# Designing an antibody Fv against a bacterial carrier domain-containing protein

The target is a carrier domain-containing protein from bacteria, or possibly one domain of it: MLDNHPQILSVVQEVIHQSSGVSLDRITPESTLFDDLAIDSIDMVDILFNLERKYAIELKIGEIEQYSKAEMGNEPFEIDQVITEKGLEVLRRIIPEIDATKLVQGITIHDIIRLITVRSLANMVAVQIDKKNS

The starting Fv, with residues numbered sequentially along each chain, is: VH: QVQLQESGPGLVKPSETLSLTCAVSGYSISSLYYGGWIRQPPGKGLEWIGSINKSGNTYYNPSLKSRVTISVDTSKNQFSLKLSSVTAADTAVYYCAGETDPTVLPGNWGQGTLVTVSS VL: QSVLTQPPSVSAAPGQKVTISCSGSSSDLRKQLVSWYQQLPGTAPKLLIYDLFGRASGIPDRFSGSKSGTSATLGITGLQTGDEADYYCGTADSSRVLVFGGGTKLEIK

Modelled complex:
């Protein structure tokens, strides 16, 4: 987690700055990438690529649904895009990097990606570094 | 649910300008992250023409760039395509497309309108 | 912009699984958006899989997408006769120029 990687947050902020052009003073740990920082999907892909290359890790954010479904058994993860209560329980467990208080009833698959903050992304990087080294 | 509908002439003479309009309903055009045009010649694949994003930036297929203009009319909740100096090679079904998520690859497409370039 | 190669056609029986590939010749698709579209005969293309955002609304979970290196893959399981269509990958890079693959015809036999 980030406690074992004190440099990661500032590295993530710098990668976001370089990829998107958003000024560093706007890139706070609590900022959401898409909504608060107004980046688009191609900027996000560039950010993810540069972080993956820098740390030799995989950040499969676009595959969250696939990973979540592996934990669902025969129960649906979503109904008409809306994540089920069981799906939310699974998300809280497998992606603790996202603030669990944001995983409320009524959110959709698309909302998950829009919940990613600068801190969430830094936590995801730290978790993947720890998994790679174990 | 955002809905898109193409309109414009189905027949255009060579060397003239092809002009199409995309009417957006169910959503404010000023809130779309993407508005764009894709075409498909009969029996062939998809060719992207160009797009305009929420910030008003336009992007065009390099092979068409000198002939293409995409613009927005927020008062009419519409965006448009102008393709100048058309030839028979511009005969295609023309689709408008839009997106409500912050992505540049659109998920909401119109039904398409066939435009024939014929003398 | 890179050329995107798709097989011209694939075929399979109902109930089976297929994959449809989309390959860039010299581009790293990890740096690009990749989305997948279905075009049923006589209809407009329909988005199946957003890059990053997952399955589009109304798309069953038997459709999935992945990308790695210079390749992206659409997977379809539990094939049904209604899946017979043309399938396109679409990409965009930092230039925001979109490129579509040539399309793959899926035949259900």

All structures and binding effects described here come from computation, and none has been measured.

## CDR-H3 and the light-chain loops

What follows from heavy-chain Val104→Leu + light-chain Arg55→His?

Predicted binding is about the same, so the starting design remains the baseline. In CDR-H3, Leu104 lies against target Asp40 and Ile42 but lacks valine's backbone hydrogen bond to target Ser41. In CDR-L2, His55 gives up arginine's salt bridges to target Glu65 and Glu78, while removing a positive charge from beside target Lys69. The gains and losses may cancel.

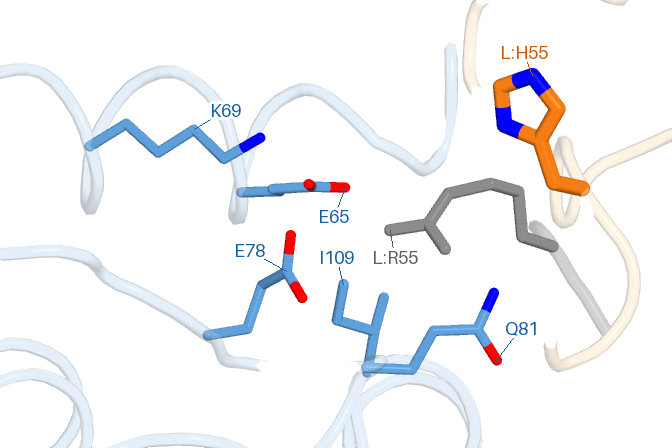
Light-chain Arg55→His, with the old side chain in gray, the new one in orange, and target residues including Glu65, Lys69 and Glu78 in blue. These views use one predicted model apiece and draw its polar contacts as dashes; the text counts only contacts that most of the models share.

How does light-chain Asp28→Val + Arg96→Lys compare with the baseline?

This variant is predicted to bind more weakly and is dropped. Val28 in CDR-L1 loses a faint contact with target Phe49. Lys96 in CDR-L3 keeps arginine's salt bridges to target Asp40 and Asp43 and its contact with target Ile42. These local changes explain little, although farther away heavy-chain Asp101 lets go of target His110.

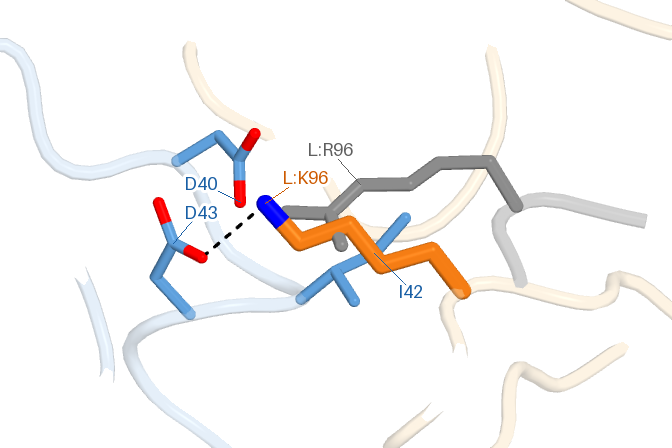
Light-chain Arg96→Lys beside target Asp40, Ile42 and Asp43.

What is the effect of light-chain Asp28→Gly + Phe53→Gly?

The modelled interface deteriorates, and the baseline stands. Phe53 in CDR-L2 nestles among target Phe34, His110 and Ile113 and makes a backbone hydrogen bond to that histidine. Neither glycine stays in touch with the target. Removing a ring from a largely hydrophobic patch is a plausible cause, but the mutation at position 28 may contribute.

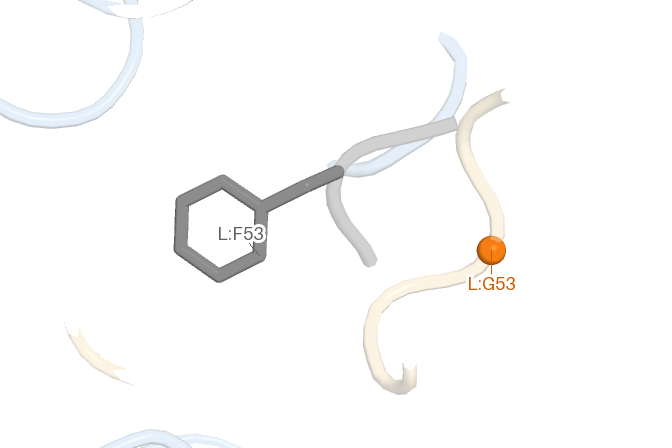
Light-chain Phe53→Gly, with the old binder laid onto the new pose.

Where does light-chain Gln32→Glu + Arg96→Glu lead?

It leads to weaker predicted binding, and neither mutation is kept. Position 32 in CDR-L1 only grazes target Val45 with either side chain. Glu96 loses the salt bridges to target Asp40 and Asp43 and the contact with target Ile42, and it places a negative charge near Asp40. Turning attraction into repulsion is the likely cost.

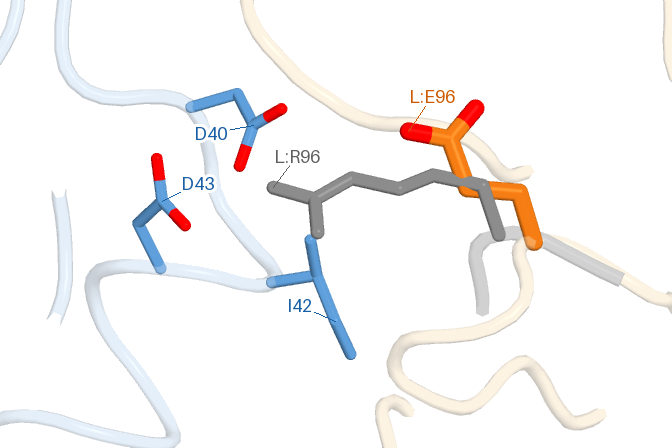
Light-chain Arg96→Glu with target Asp40, Ile42 and Asp43.

## Around target His110 and Phe49

How does the design respond to light-chain Phe53→Lys + Ser94→Gly?

It is predicted to bind more weakly, so the variant is set aside. Lys53 still leans on target His110, but the backbone hydrogen bond and the contacts with target Phe34 and Ile113 disappear. Position 94 in CDR-L3 remains marginal, brushing target Val45, Asp46 and Phe49 instead of Ile42. The whole pose also shifts, which makes the loss hard to assign.

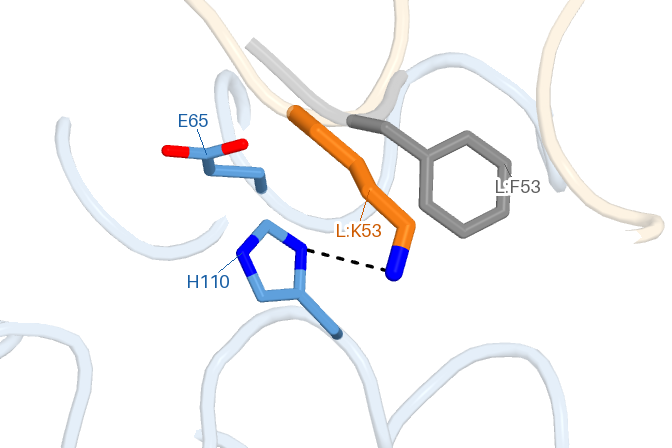
Light-chain Phe53→Lys near target Glu65 and His110, with the old binder laid onto the new pose.

What about heavy-chain Asp101→Asn + light-chain Phe53→Gln?

Predicted binding is essentially unchanged, and the baseline stays. Asn101 in CDR-H3 loses aspartate's salt bridge to target Arg114 and its hydrogen bond to target His110. Light-chain Gln53 hydrogen-bonds to that histidine and rests against both it and target Ile113. Set beside glycine and lysine, this suggests that reaching both target residues matters more than having an aromatic ring.

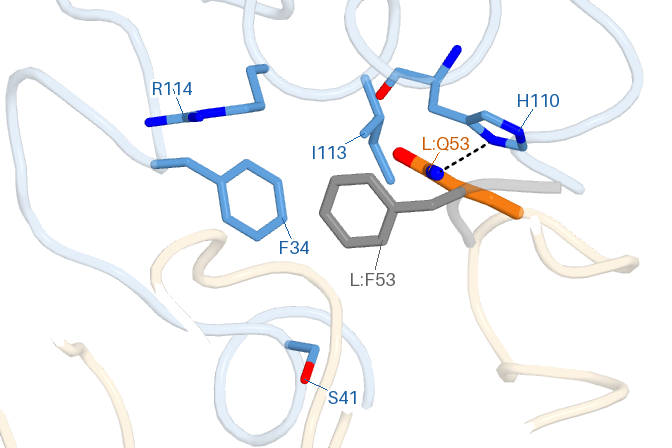
Light-chain Phe53→Gln among target residues including Phe34, His110 and Ile113.

What comes of light-chain Lys31→Arg + Tyr50→Thr?

The variant is predicted to bind more tightly and becomes the baseline. Arg31 in CDR-L1 keeps lysine's contact with target Phe49 and adds a salt bridge to target Asp46. Arginine's longer reach and flat, charged tip suit a helix face with an acid beside an aromatic ring. Framework Thr50 loses tyrosine's contact with target His110, so the salt bridge is the likelier source of the gain, though the mutations are not tested separately.

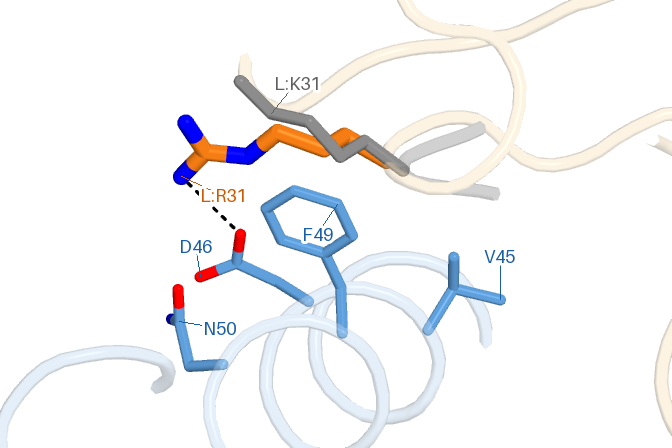
Light-chain Lys31→Arg facing target Val45, Asp46, Phe49 and Asn50.

## Along the helix that starts at target Ser41

How does light-chain Leu33→Ile + Leu52→Ala fare?

The modelled interface deteriorates, and both leucines stay. Leu52 in CDR-L2 fits against target Ser41, Met44, Val45 and Ile113, a surface that alanine can hardly reach. Ile33 in CDR-L1 keeps its contacts with target Ser41 and Val45 but loses Ile42. Poorer hydrophobic packing probably explains the result, perhaps along with the loss of the salt bridge between heavy-chain Asp101 and target Arg114.

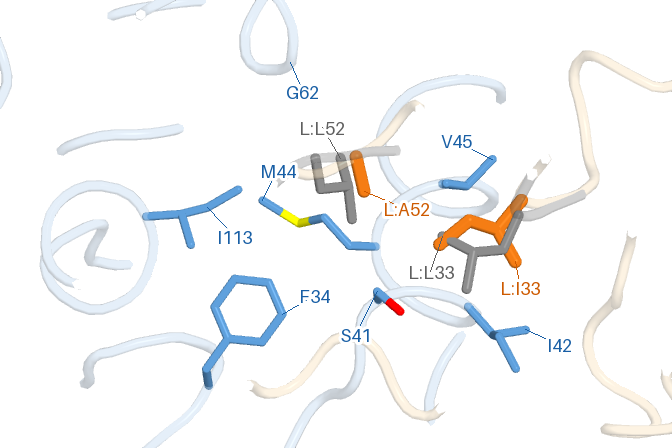
Light-chain Leu33→Ile + Leu52→Ala with target residues including Ser41, Ile42, Met44, Val45 and Ile113.

What does heavy-chain Thr103→Asp + light-chain Thr50→Tyr do?

The modelled interface improves, and both mutations are carried forward. Asp103 in CDR-H3 sits against target Ser41, to which threonine makes a hydrogen bond, while the restored light-chain Tyr50 again meets target His110. Elsewhere, heavy-chain Tyr33 settles against target Arg114, and heavy-chain Tyr34 hydrogen-bonds to target Asp40. The gain could come from either mutation, directly or through these adjustments.

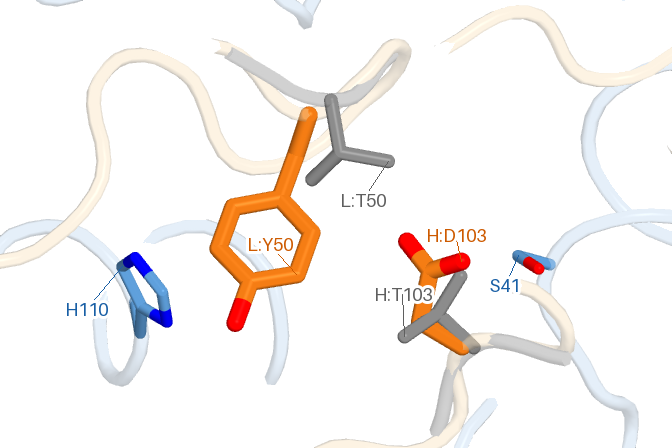
Heavy-chain Thr103→Asp + light-chain Thr50→Tyr with target Ser41 and His110.

## The light chain near target Phe49 and Glu65

What is the result of light-chain Arg30→Gln + Gly54→Asp?

This variant is predicted to bind far more weakly and is discarded. Gln30 in CDR-L1 loses arginine's contact with target Phe49. In CDR-L2, where glycine just skims target Gly62, Asp54 brings a negative charge close to target Glu65. The salt bridge from heavy-chain Asp101 to target Arg114 also breaks. Repulsion and lost packing probably add up, especially as both mutations make the binder more negative against a site rich in acids.

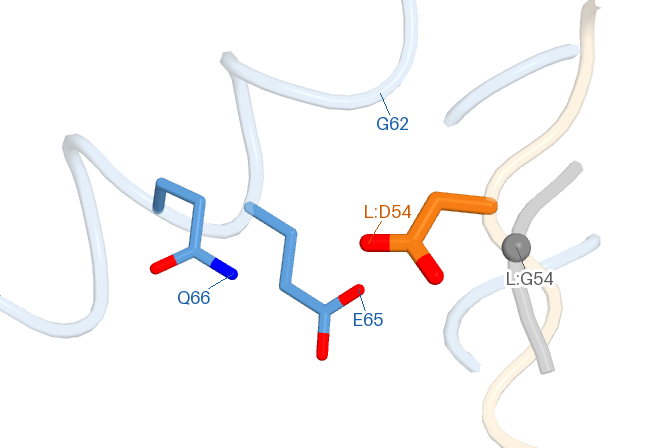
Light-chain Gly54→Asp beside target Gly62, Glu65 and Gln66.

How does light-chain Arg31→Met + Ser94→Phe turn out?

Predicted binding weakens, leaving the baseline in place. Met31 still lies along target Phe49 but cannot form the salt bridge to target Asp46. Phe94 makes fuller contact than serine, covering target Ile42 and Asp46, while light-chain Arg30 slips off target Phe49. The added bulk apparently fails to repay these losses, which fits the idea that the salt bridge at position 31 is useful.

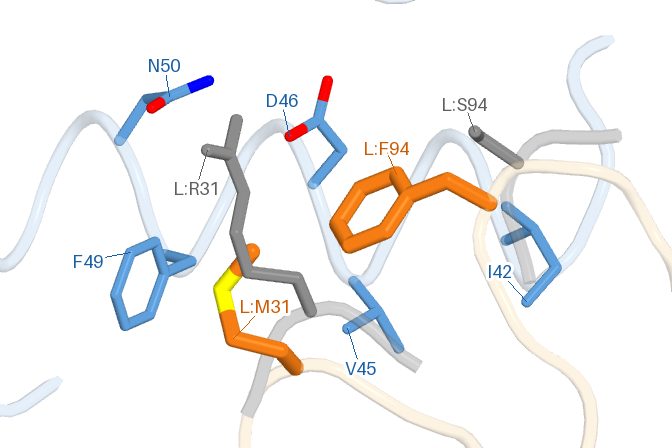
Light-chain Arg31→Met + Ser94→Phe with target residues including Ile42, Asp46 and Phe49.

What happens with light-chain Leu33→Ile + Arg55→Gly?

The modelled interface holds about level, and the baseline is retained. This time Ile33 keeps leucine's contacts with target Ser41, Ile42 and Val45. Gly55 gives up the salt bridges to target Glu65 and Glu78, but makes a backbone hydrogen bond to Glu65 and puts no charge near target Lys69. Arg55 therefore looks dispensable. The tolerance of Ile33 here also points to light-chain Leu52→Ala as the likelier problem in their earlier pairing.

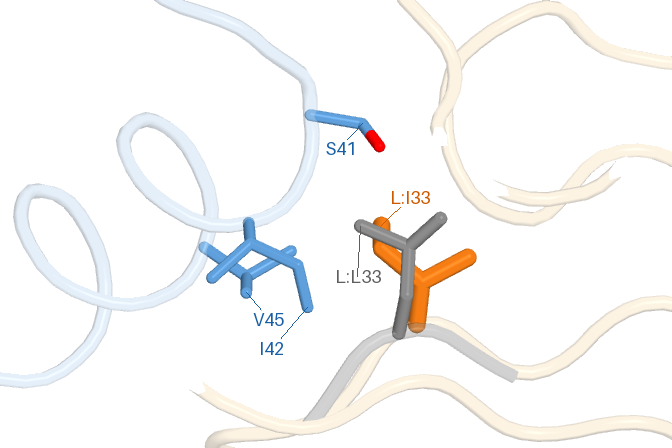
Light-chain Leu33→Ile against target Ser41, Ile42 and Val45.

## The heavy chain near target Ser41 and Arg114

Where does heavy-chain Val104→Asp + light-chain Arg55→Ser take the design?

It is predicted to bind more tightly, and the variant becomes the baseline. Heavy-chain Asp104 keeps valine's contacts and adds hydrogen bonds to the side chain of target Ser41 and the backbone of target Ser41 and Ile42. These residues begin a helix, where exposed backbone NH groups typically welcome a carboxylate, and that may outweigh repulsion from nearby target Asp40.

Light-chain Ser55 replaces arginine's salt bridges with hydrogen bonds to target Glu65 and His110. Since both mutations add contacts, neither can take the credit alone.

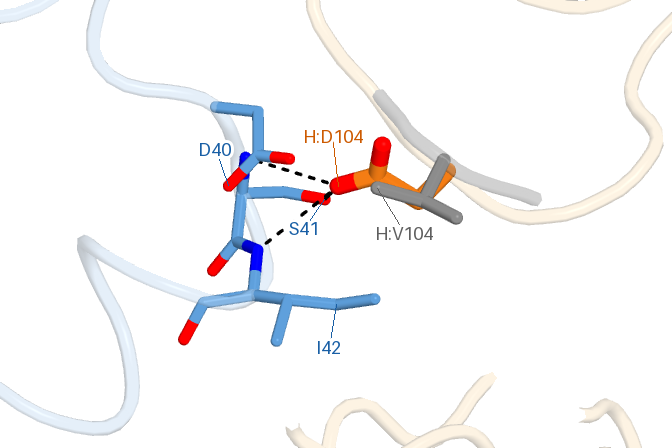
Heavy-chain Val104→Asp at target Asp40, Ser41 and Ile42.

What is the effect of heavy-chain Tyr33→Asp + Lys54→Arg?

The modelled interface deteriorates, and the mutations are dropped. Tyr33 in CDR-H1 hydrogen-bonds to target Arg114, whereas aspartate makes no lasting contact, presumably being too short despite its complementary charge. Position 54 in CDR-H2 does not engage the target with either side chain. Heavy-chain Asp104 also loses its hydrogen bond to the backbone of target Ile42.

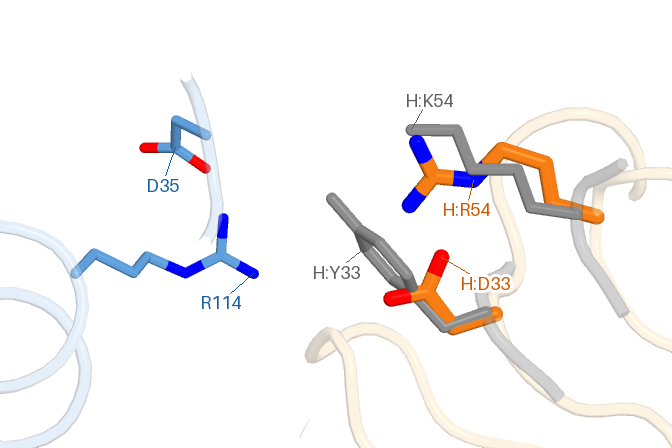
Heavy-chain Tyr33→Asp + Lys54→Arg with target Asp35 and Arg114.

## The interface as a whole

The best design carries heavy-chain Thr103→Asp + Val104→Asp and light-chain Lys31→Arg + Arg55→Ser. It is predicted to bind far more tightly than the starting Fv, and its interface is modelled with confidence.

Its sequence is: VH: QVQLQESGPGLVKPSETLSLTCAVSGYSISSLYYGGWIRQPPGKGLEWIGSINKSGNTYYNPSLKSRVTISVDTSKNQFSLKLSSVTAADTAVYYCAGETDPDDLPGNWGQGTLVTVSS VL: QSVLTQPPSVSAAPGQKVTISCSGSSSDLRRQLVSWYQQLPGTAPKLLIYDLFGSASGIPDRFSGSKSGTSATLGITGLQTGDEADYYCGTADSSRVLVFGGGTKLEIK

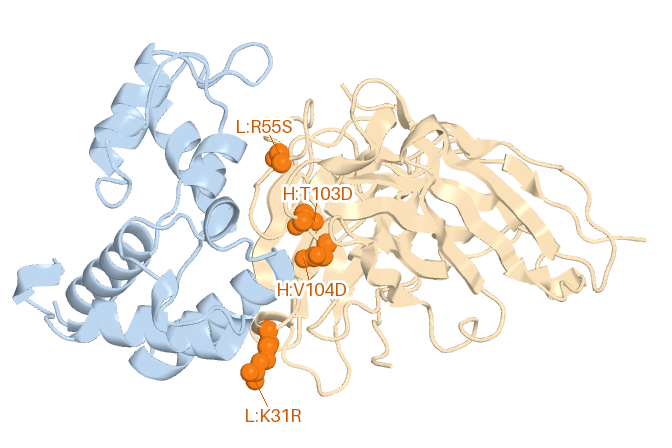
The final complex, with the target in pale blue, the binder in pale orange, and side chains that differ from the start as orange spheres.

The predictions favor a binder that surrounds the helix beginning at target Ser41. Heavy-chain Asp103 and Asp104 supply hydrogen bonds at its start, light-chain Arg96 pairs with target Asp40 and Asp43, and light-chain Arg31 reaches target Asp46 and Phe49.

They also favor well-covered hydrophobic patches: leucine or isoleucine at light-chain position 33, leucine at 52, and a side chain at 53 that spans target His110 and Ile113, such as phenylalanine or glutamine. Heavy-chain Tyr33 and Asp101 hold target Arg114, although asparagine at 101 is tolerated in one pairing. Light-chain position 55 accepts varied residues, with a small, hydrogen-bonding serine in the best design.

The models disfavor acids at light-chain positions 54 and 96, which face target acids, as well as very small residues at light-chain 52 and 53 and mutations that draw CDR-L1 away from target Phe49. Because every variant combines mutations, these preferences for single positions remain inferences.